# Nanobody variants against a clostridial toxin-antitoxin protein

The nanobody covers a patch of β-strands on its target, together with a lysine-bearing helix and a loop near the C-terminus that carries acidic side chains. The target is the cytotoxic translational repressor of a toxin-antitoxin stability system from Clostridia. Every structure and every effect on binding described here is computed, not measured.

Target sequence: MTRRFRSTRKFDKQFKQLTSKTFKQAQKTIEIFMSDPTHPSLRYKKIQGTDNFYEISVNMSIRIIIEITIEASDQINTLYIIGTHDDVFPPK

Starting nanobody: QLQLVESGGGLVQAGGSMRLSCAASRNVEDYQMGWHRQAPGKQRELVAKILDRITYYADSVKGRFTISRDNTKNTVYLQMNSLKVEDTAVYYCAARDFLTNERYWGQGTQVTVSS

Modelled complex:
């Protein structure tokens, strides 16, 4: 099964809005994900309650959401959304 | 600024159903939208949230509640089925800018489930 990669328009818009520092961190994270999805720095995990959405960590606060689908026996990894991690902790 | 107005609350018997609505003052397609609730004497808790097509539910409501959105109406819904007395609370609509983490809250709507 070949891993292929895409991005959404929403991801591309959000990616361009990142600070210079976070942009470089996100680029590095994406490169690692493309070459080795088991790399521990990614903290790669499935999003609870979904069939096919996953997350990887850019830094302590920023996550990339990935949708995984299958097309003609290829695994399509879509960079779906990038943004801040949401805690379930109630706001004060 | 973003304003959120909840509606659809009221009194309902246990086992019944109710749909809450949250009207946003402008487009919220790029926001994580959610419902929280606060029962008397308790802390406000997350009930459900939605970011684009990605949904999450608290364990206490999973299988009974459904969050959805209609971006053409700038509206988010909470369908509540099989209601229990312990679902009694003020329900708040929330919006979070996924990139900046800025948060907005509605004024709340009361849901009272009688036995």
């Amino acid at each position: 099964m070949t891993r292929r990669f895409r991005s959404t328009r929403k991801f591309d818009k959000q990616f361009k809005q990142l600070t210079s520092k976070t942009f470089k961190q996100a680029q590095k994270t994406i490169e690692i994900f493309m070459s080795d999805p088991t790399h521990p720095s990614l903290r790669y995990k499935k999003i609870q309650g979904t069939d096919n959405f996953y997350e990887i960590s850019v830094n302590m606060s920023i996550r990339i959401i990935i949708e995984i689908t299958i097309e003609a026996s290829d695994q399509i990894n879509t960079l779906y959304i990038i943004g801040t991690h949401d805690d379930v902790f109630p706001p004060k | 600024q973003l304003q959120l107005v909840e509606s659809g609350g009221g009194l309902v018997q246990a086992g019944g159903s109710m749909r809450l609505s949250c009207a946003a003052s402008r487009n919220v397609e790029d926001y994580q939208m959610g419902w929280h609730r606060q029962a008397p004497g308790k802390q406000r808790e997350l009930v459900a949230k939605i970011l684009d097509r990605i949904t999450y539910y608290a364990d206490s409501v999973k299988g009974r509640f459904t969050i959805s959105r209609d971006n053409t109406k700038n509206t988010v819904y909470l369908q509540m089925n099989s209601l229990k007395v312990e679902d009694t609370a003020v329900y708040y609509c929330a919006a979070r800018d996924f990139l900046t983490n800025e948060r907005y809250w509605g004024q709340g709507t009361q849901v009272t489930v009688s036995s």

Residues are numbered sequentially along each chain, not by an antibody scheme. Each round alters the parent sequence, meaning the best design up to that point, and is compared with it.

## CDR3 and the target's C-terminal loop

Round 1 makes R96Q/R103Y, which is predicted to be severely damaging. In the parent, both CDR3 arginines form salt bridges with target D86, and R96 also hydrogen-bonds to the side chain and backbone of target T84. Glutamine and tyrosine can donate hydrogen bonds but carry no charge, which may be why the variant cannot be placed reliably on the target.

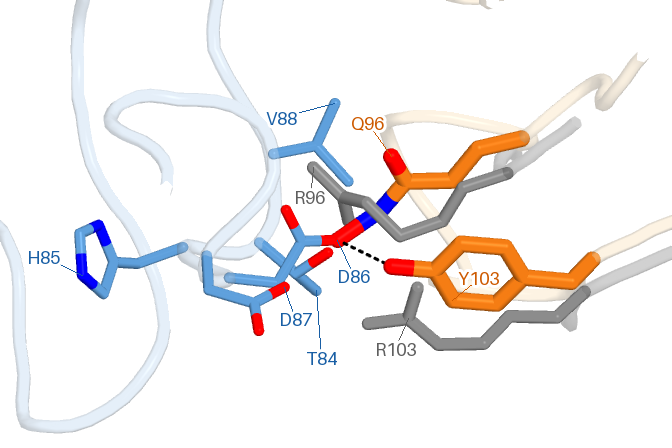
R96Q/R103Y near target T84, H85 and D86, with old side chains in gray, new ones in orange and target residues in blue. These views use one predicted model apiece and draw its polar contacts as dashes; the description keeps to bonds found in a majority of the models.

In round 2, T55S/N101T underperforms badly in silico. Binder T55 only grazes target G49, while binder N101 rests against target T84. Both replacements remain small and polar, yet no dependable binding mode emerges. These modest contacts do not explain so large a loss.

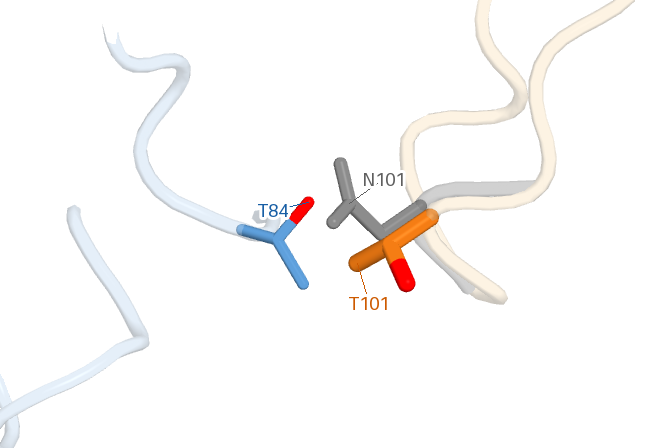
N101T beside target T84, with the variant laid onto the parent's pose.

Round 3 tests R96L alone, and it is computed to be unfavorable. Leucine keeps some of arginine's aliphatic bulk but can neither pair with target D86 nor hydrogen-bond to target T84 through its side chain. The bound arrangement becomes uncertain even with binder R103 present, suggesting that the second arginine cannot cover for the first.

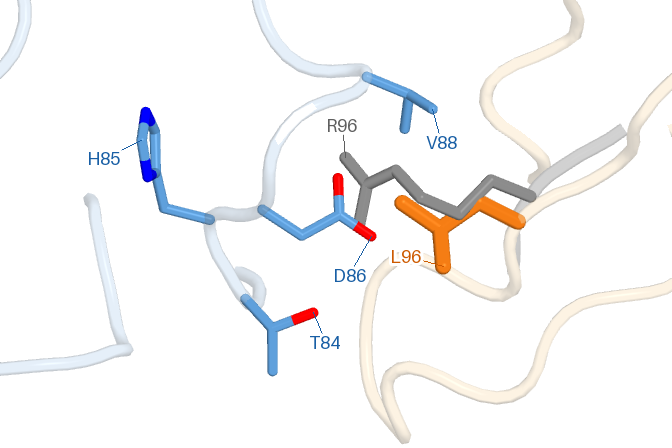
R96L with target T84, H85, D86 and V88.

## The helix lysines and the neighboring strand

Round 4 introduces D52E, which is predicted to strengthen binding. The CDR2 aspartate forms a salt bridge with target K10 and both touches and hydrogen-bonds to target Y80. Glutamate gives up that hydrogen bond but keeps the salt bridge and lies against target K10, Y80 and I81. Its extra methylene probably adds packing while leaving the carboxylate within reach of the lysine. D52E joins the parent sequence.

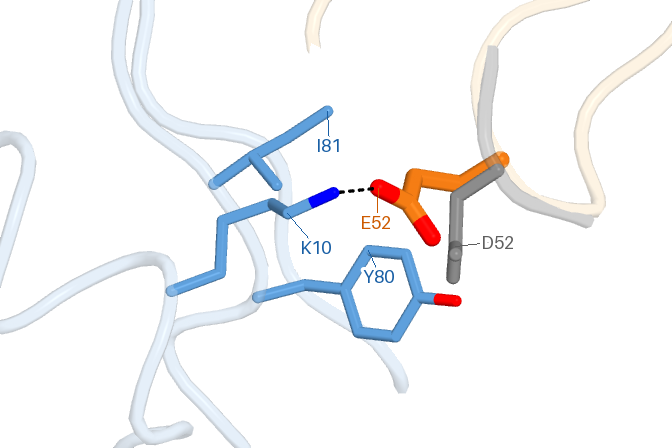
D52E among target K10, Y80 and I81.

D30L, in round 5, is predicted to weaken binding. This CDR1 position trades its salt bridge with target K10 for nonpolar contact with target K10 and K13. Elsewhere, binder E29 gains packing against K10, and binder E52 loses its contact with target I81. Covering the lysines' hydrocarbon stems appears to be worth less than pairing with the charge.

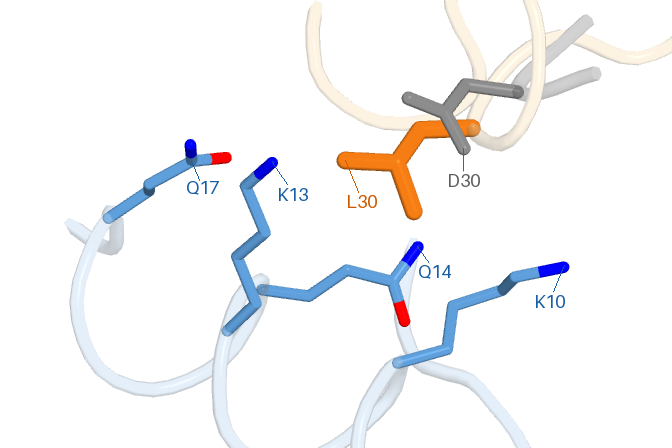
D30L beside target K10, K13, Q14 and Q17.

Round 6 makes R96Y and is computed to be strongly unfavorable, with no trustworthy placement of the nanobody. Tyrosine is large and has a hydroxyl, but its rigid, neutral ring is unlikely to reproduce arginine's simultaneous hold on target T84 and D86. As with leucine, bulk seems a poor substitute for a charged donor.

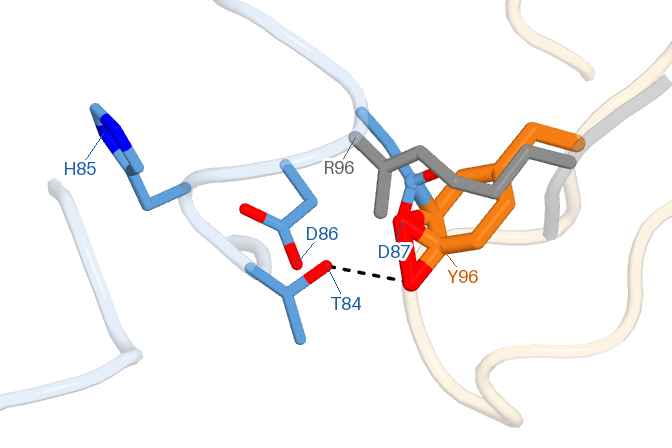
R96Y near target T84, H85, D86 and D87.

With E29W/F98S, round 7 is predicted to weaken binding sharply. In the parent, binder E29 meets target K10 through a salt bridge and a backbone hydrogen bond. Binder F98 lies across target I81, I82 and G83 while its backbone bonds to target T84. Tryptophan removes a charge and serine removes the ring covering the strand, so either could account for the poorly defined complex.

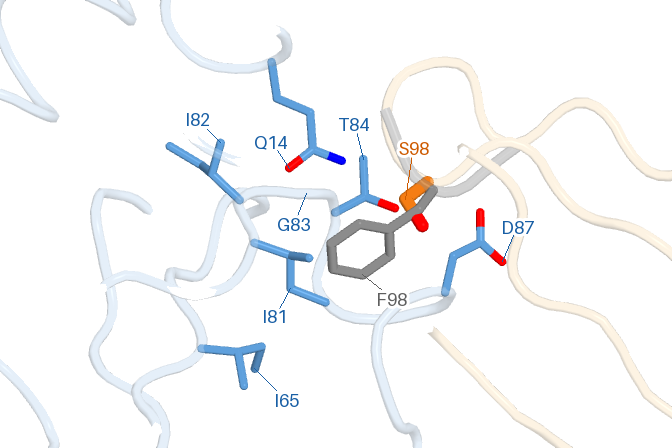
F98S against target I81, I82, G83 and T84.

Round 8 pairs F98D/N101H, which underperforms by a wide margin in silico. Aspartate would put a charge where phenylalanine covers a largely nonpolar stretch of target strand, a likely desolvation cost. Histidine also enlarges the binder side chain next to target T84. The model settles on no clear arrangement, and the two effects cannot be separated.

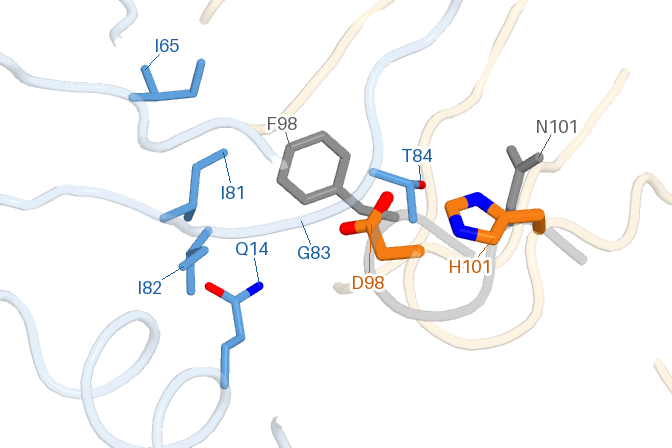
F98D/N101H laid onto the parent's pose, near target I81, I82, G83 and T84.

In round 9, Q32T/R96L is predicted to be highly damaging. Binder Q32 sits at the fringe of target D86, and leucine again removes the arginine's polar links to target T84 and D86, leaving the docking uncertain. R96L is already unfavorable alone in round 3, but the parent differs there, so the added cost of Q32T is unclear.

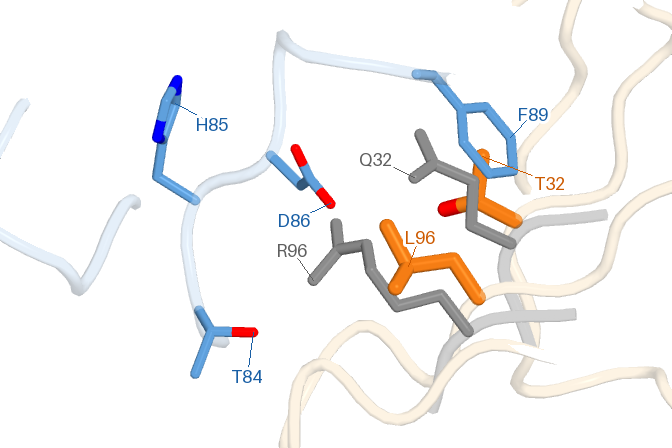
Q32T/R96L with target T84, H85, D86 and F89.

E52I, the single change of round 10, is computed to be very unfavorable. Isoleucine could in principle pack against target Y80 and I81, but it cannot keep glutamate's salt bridge with target K10, and no convincing complex forms. Since both aspartate and glutamate support a defined interface, the lost charge is a likely cause, although the branched shape may also fit poorly.

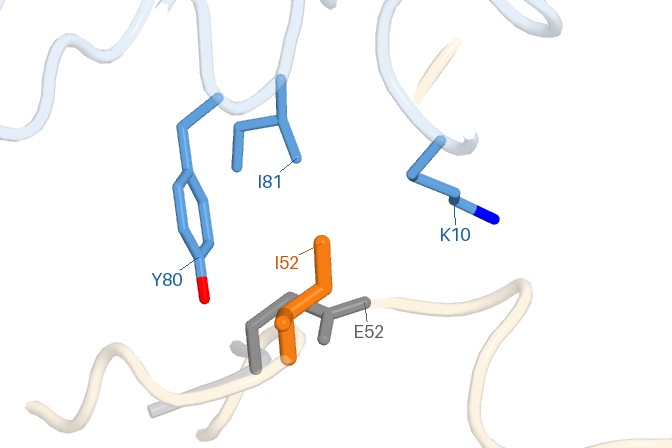
E52I next to target K10, Y80 and I81.

Round 11 combines E29Y/K49N and is predicted to weaken binding greatly. The parent pairs binder E29 with target K10 and binder K49 with target D86. These neutral replacements remove a salt bridge at both the basic and the acidic part of the site. That plausibly explains the unresolved orientation, though neither change is tested alone.

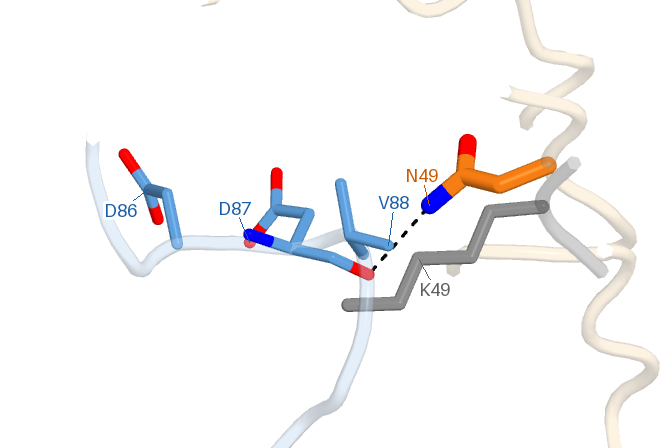
K49N near target D86, D87 and V88.

## CDR2 and the hydrophobic face of the sheet

In round 12, D30R/I54L underperforms heavily in silico. Arginine puts a positive charge where binder D30 pairs with target K10, and leucine reshapes the CDR2 side chain resting on target F53. Repulsion from the lysine is a reasonable suspect, but without a reliable structure or a separate test, altered packing remains possible too.

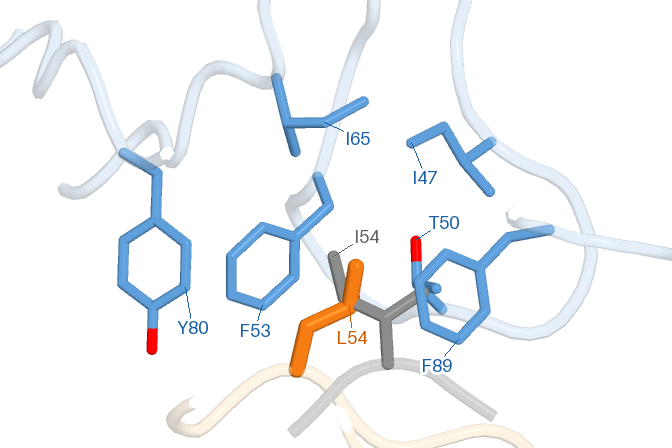
I54L among target I47, F53, I65 and Y80.

Round 13, Q32S/E52D, is computed to be markedly unfavorable. Position 52 returns to the shorter acid, which packs less widely around target K10 and I81, and serine shortens a side chain that just reaches target D86. The starting nanobody has a defined interface with D52 whereas this variant does not, hinting that binder Q32 matters more than its faint contact suggests.

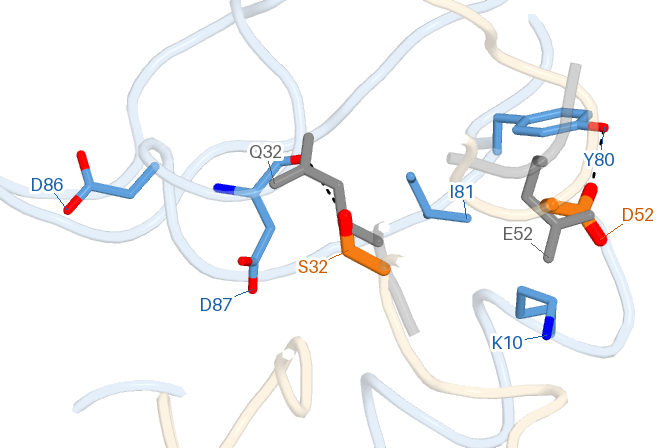
Q32S/E52D with target K10, Y80, I81 and D86.

Round 14 makes I54W alone, and it is predicted to be severely damaging. Isoleucine packs against target F53, and although an indole could in principle stack with that ring, the variant finds no credible fit. Tryptophan is probably too large for the available space, so hydrophobic character alone seems insufficient.

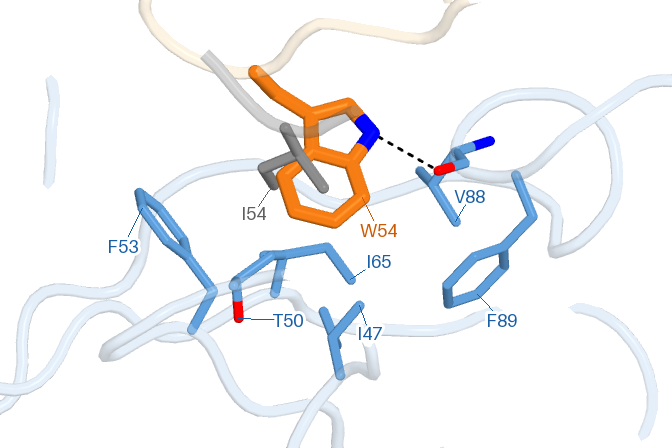
I54W near target I47, F53, I65 and F89.

For L51F/I54L in round 15, the prediction is much weaker binding. Binder L51 rests on target I81 and binder I54 on target F53. Both positions stay nonpolar, but one grows and the other moves its branch point, and the binding geometry becomes indistinct. Shape may matter at either position or both.

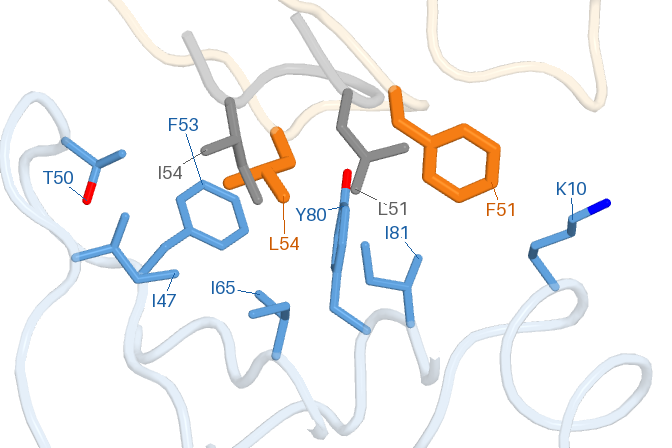
L51F/I54L with target F53, I65, Y80 and I81.

Round 16 tries I54V/N101Y, which is computed to be strongly unfavorable. Valine shortens the side chain touching target F53, while tyrosine puts a large ring where asparagine meets target T84. A gap at one site or crowding at the other could be responsible, but the modelled complex is too uncertain to tell.

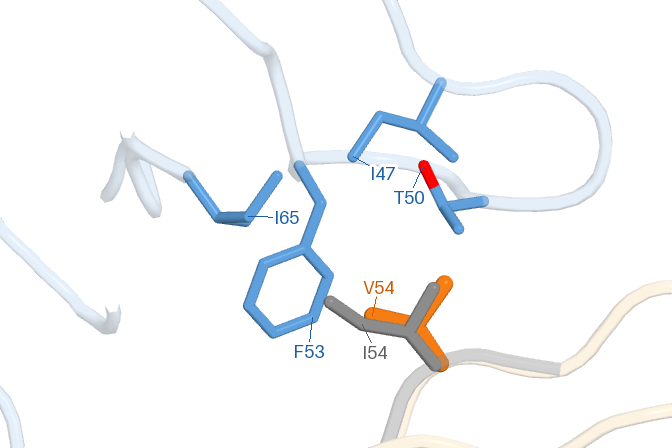
I54V laid onto the parent's pose, near target I47, T50, F53 and I65.

## The rim and the strand beside CDR3

In round 17, T55I/L99Q outperforms the parent sequence in silico. Binder T55 has no steady target contact in this parent, and isoleucine only brushes target G49 and T50. At binder position 99, leucine's packing against target Q17 gives way to a hydrogen bond from glutamine to the backbone of target I82.

Elsewhere, binder R53 gains packing and a backbone hydrogen bond with target Y80, binder I54 reaches target I65, and binder E29 loses its backbone bond to target K10. The gain may come from satisfying a polar backbone group, from a better-seated CDR2, or from both. Neither change is isolated, and both are carried forward.

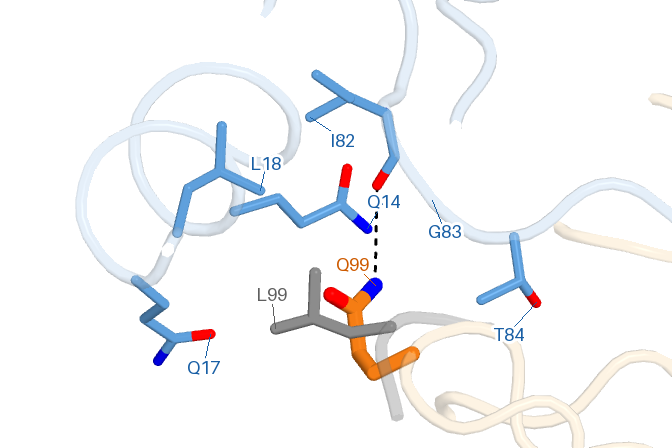
L99Q with target Q14, Q17, I82 and G83.

Round 18 makes Q32F/I55M and is predicted to weaken binding drastically. Phenylalanine brings a bulky nonpolar ring to the edge of target D86, and methionine replaces a β-branched side chain beside target G49 and T50. The light contacts of the parent residues do not explain why a recognizable binding mode disappears; effects on the nanobody's own loops are possible.

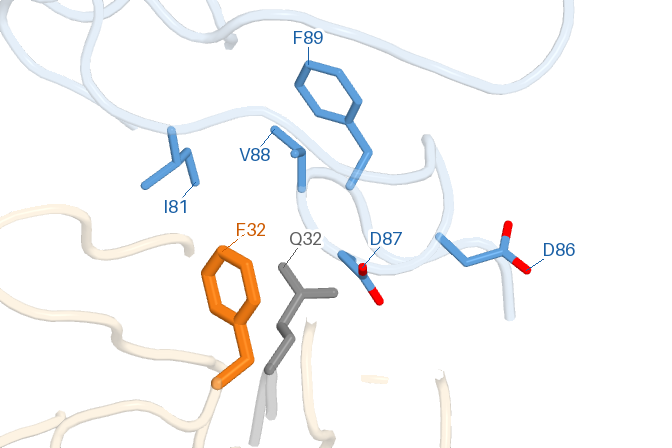
Q32F near target I81, D86, V88 and F89.

R96E/F98M, in round 19, is predicted to be highly damaging. Glutamate reverses the charge facing target D86 and cannot donate arginine's hydrogen bonds to target T84. Methionine stays hydrophobic but lacks the flat ring that covers target I81 through T84. No secure placement results, which fits the other losses of binder R96, although F98M may contribute.

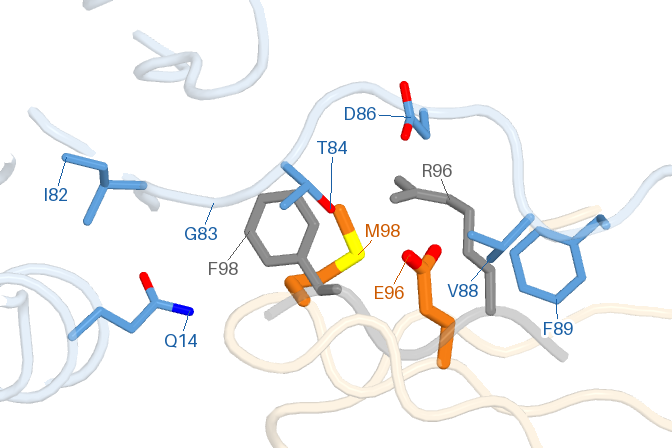
R96E/F98M with target I82, G83, T84 and D86.

## The whole interface

The best design is the round 17 variant, carrying D52E/T55I/L99Q. It far outperforms the starting nanobody in silico, and its interface is predicted with moderate confidence.

Final nanobody: QLQLVESGGGLVQAGGSMRLSCAASRNVEDYQMGWHRQAPGKQRELVAKILERIIYYADSVKGRFTISRDNTKNTVYLQMNSLKVEDTAVYYCAARDFQTNERYWGQGTQVTVSS

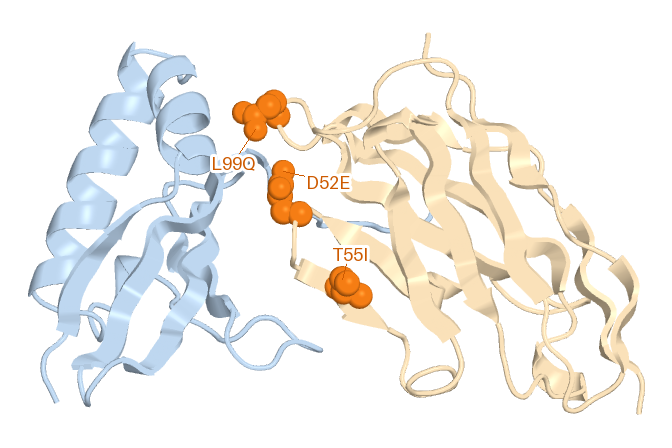
The final complex, with the target in pale blue, the binder in pale orange and the side chains of D52E/T55I/L99Q as orange spheres.

The predictions favor a binder that matches two oppositely charged patches. Target D86 draws on binder K49, R96 and R103. The evidence is clearest for arginine at 96, which also bonds to target T84 and loses ground with every replacement tried. Target K10 pairs with acids at binder positions 29, 30 and 52, with glutamate preferred over aspartate or isoleucine at 52.

Between these patches, the models favor closely fitted nonpolar side chains: binder L51 on target I81, binder I54 on target F53, I65 and Y80, and binder F98 along the strand ending at target T84. Binder R53 adds a salt bridge to target E67, though it is never varied. At the rim, binder I55 and Q99 are favored as a pair, and the compact N101 stays against target T84.

The predictions argue against neutralizing or reversing the paired charges, trading a salt bridge for nonpolar contact, and placing tryptophan at binder position 54. Changes at binder positions 29, 32, 49, 51, 98, 101 and 103 also fare poorly, but are tested only in pairs, so their individual requirements are less certain.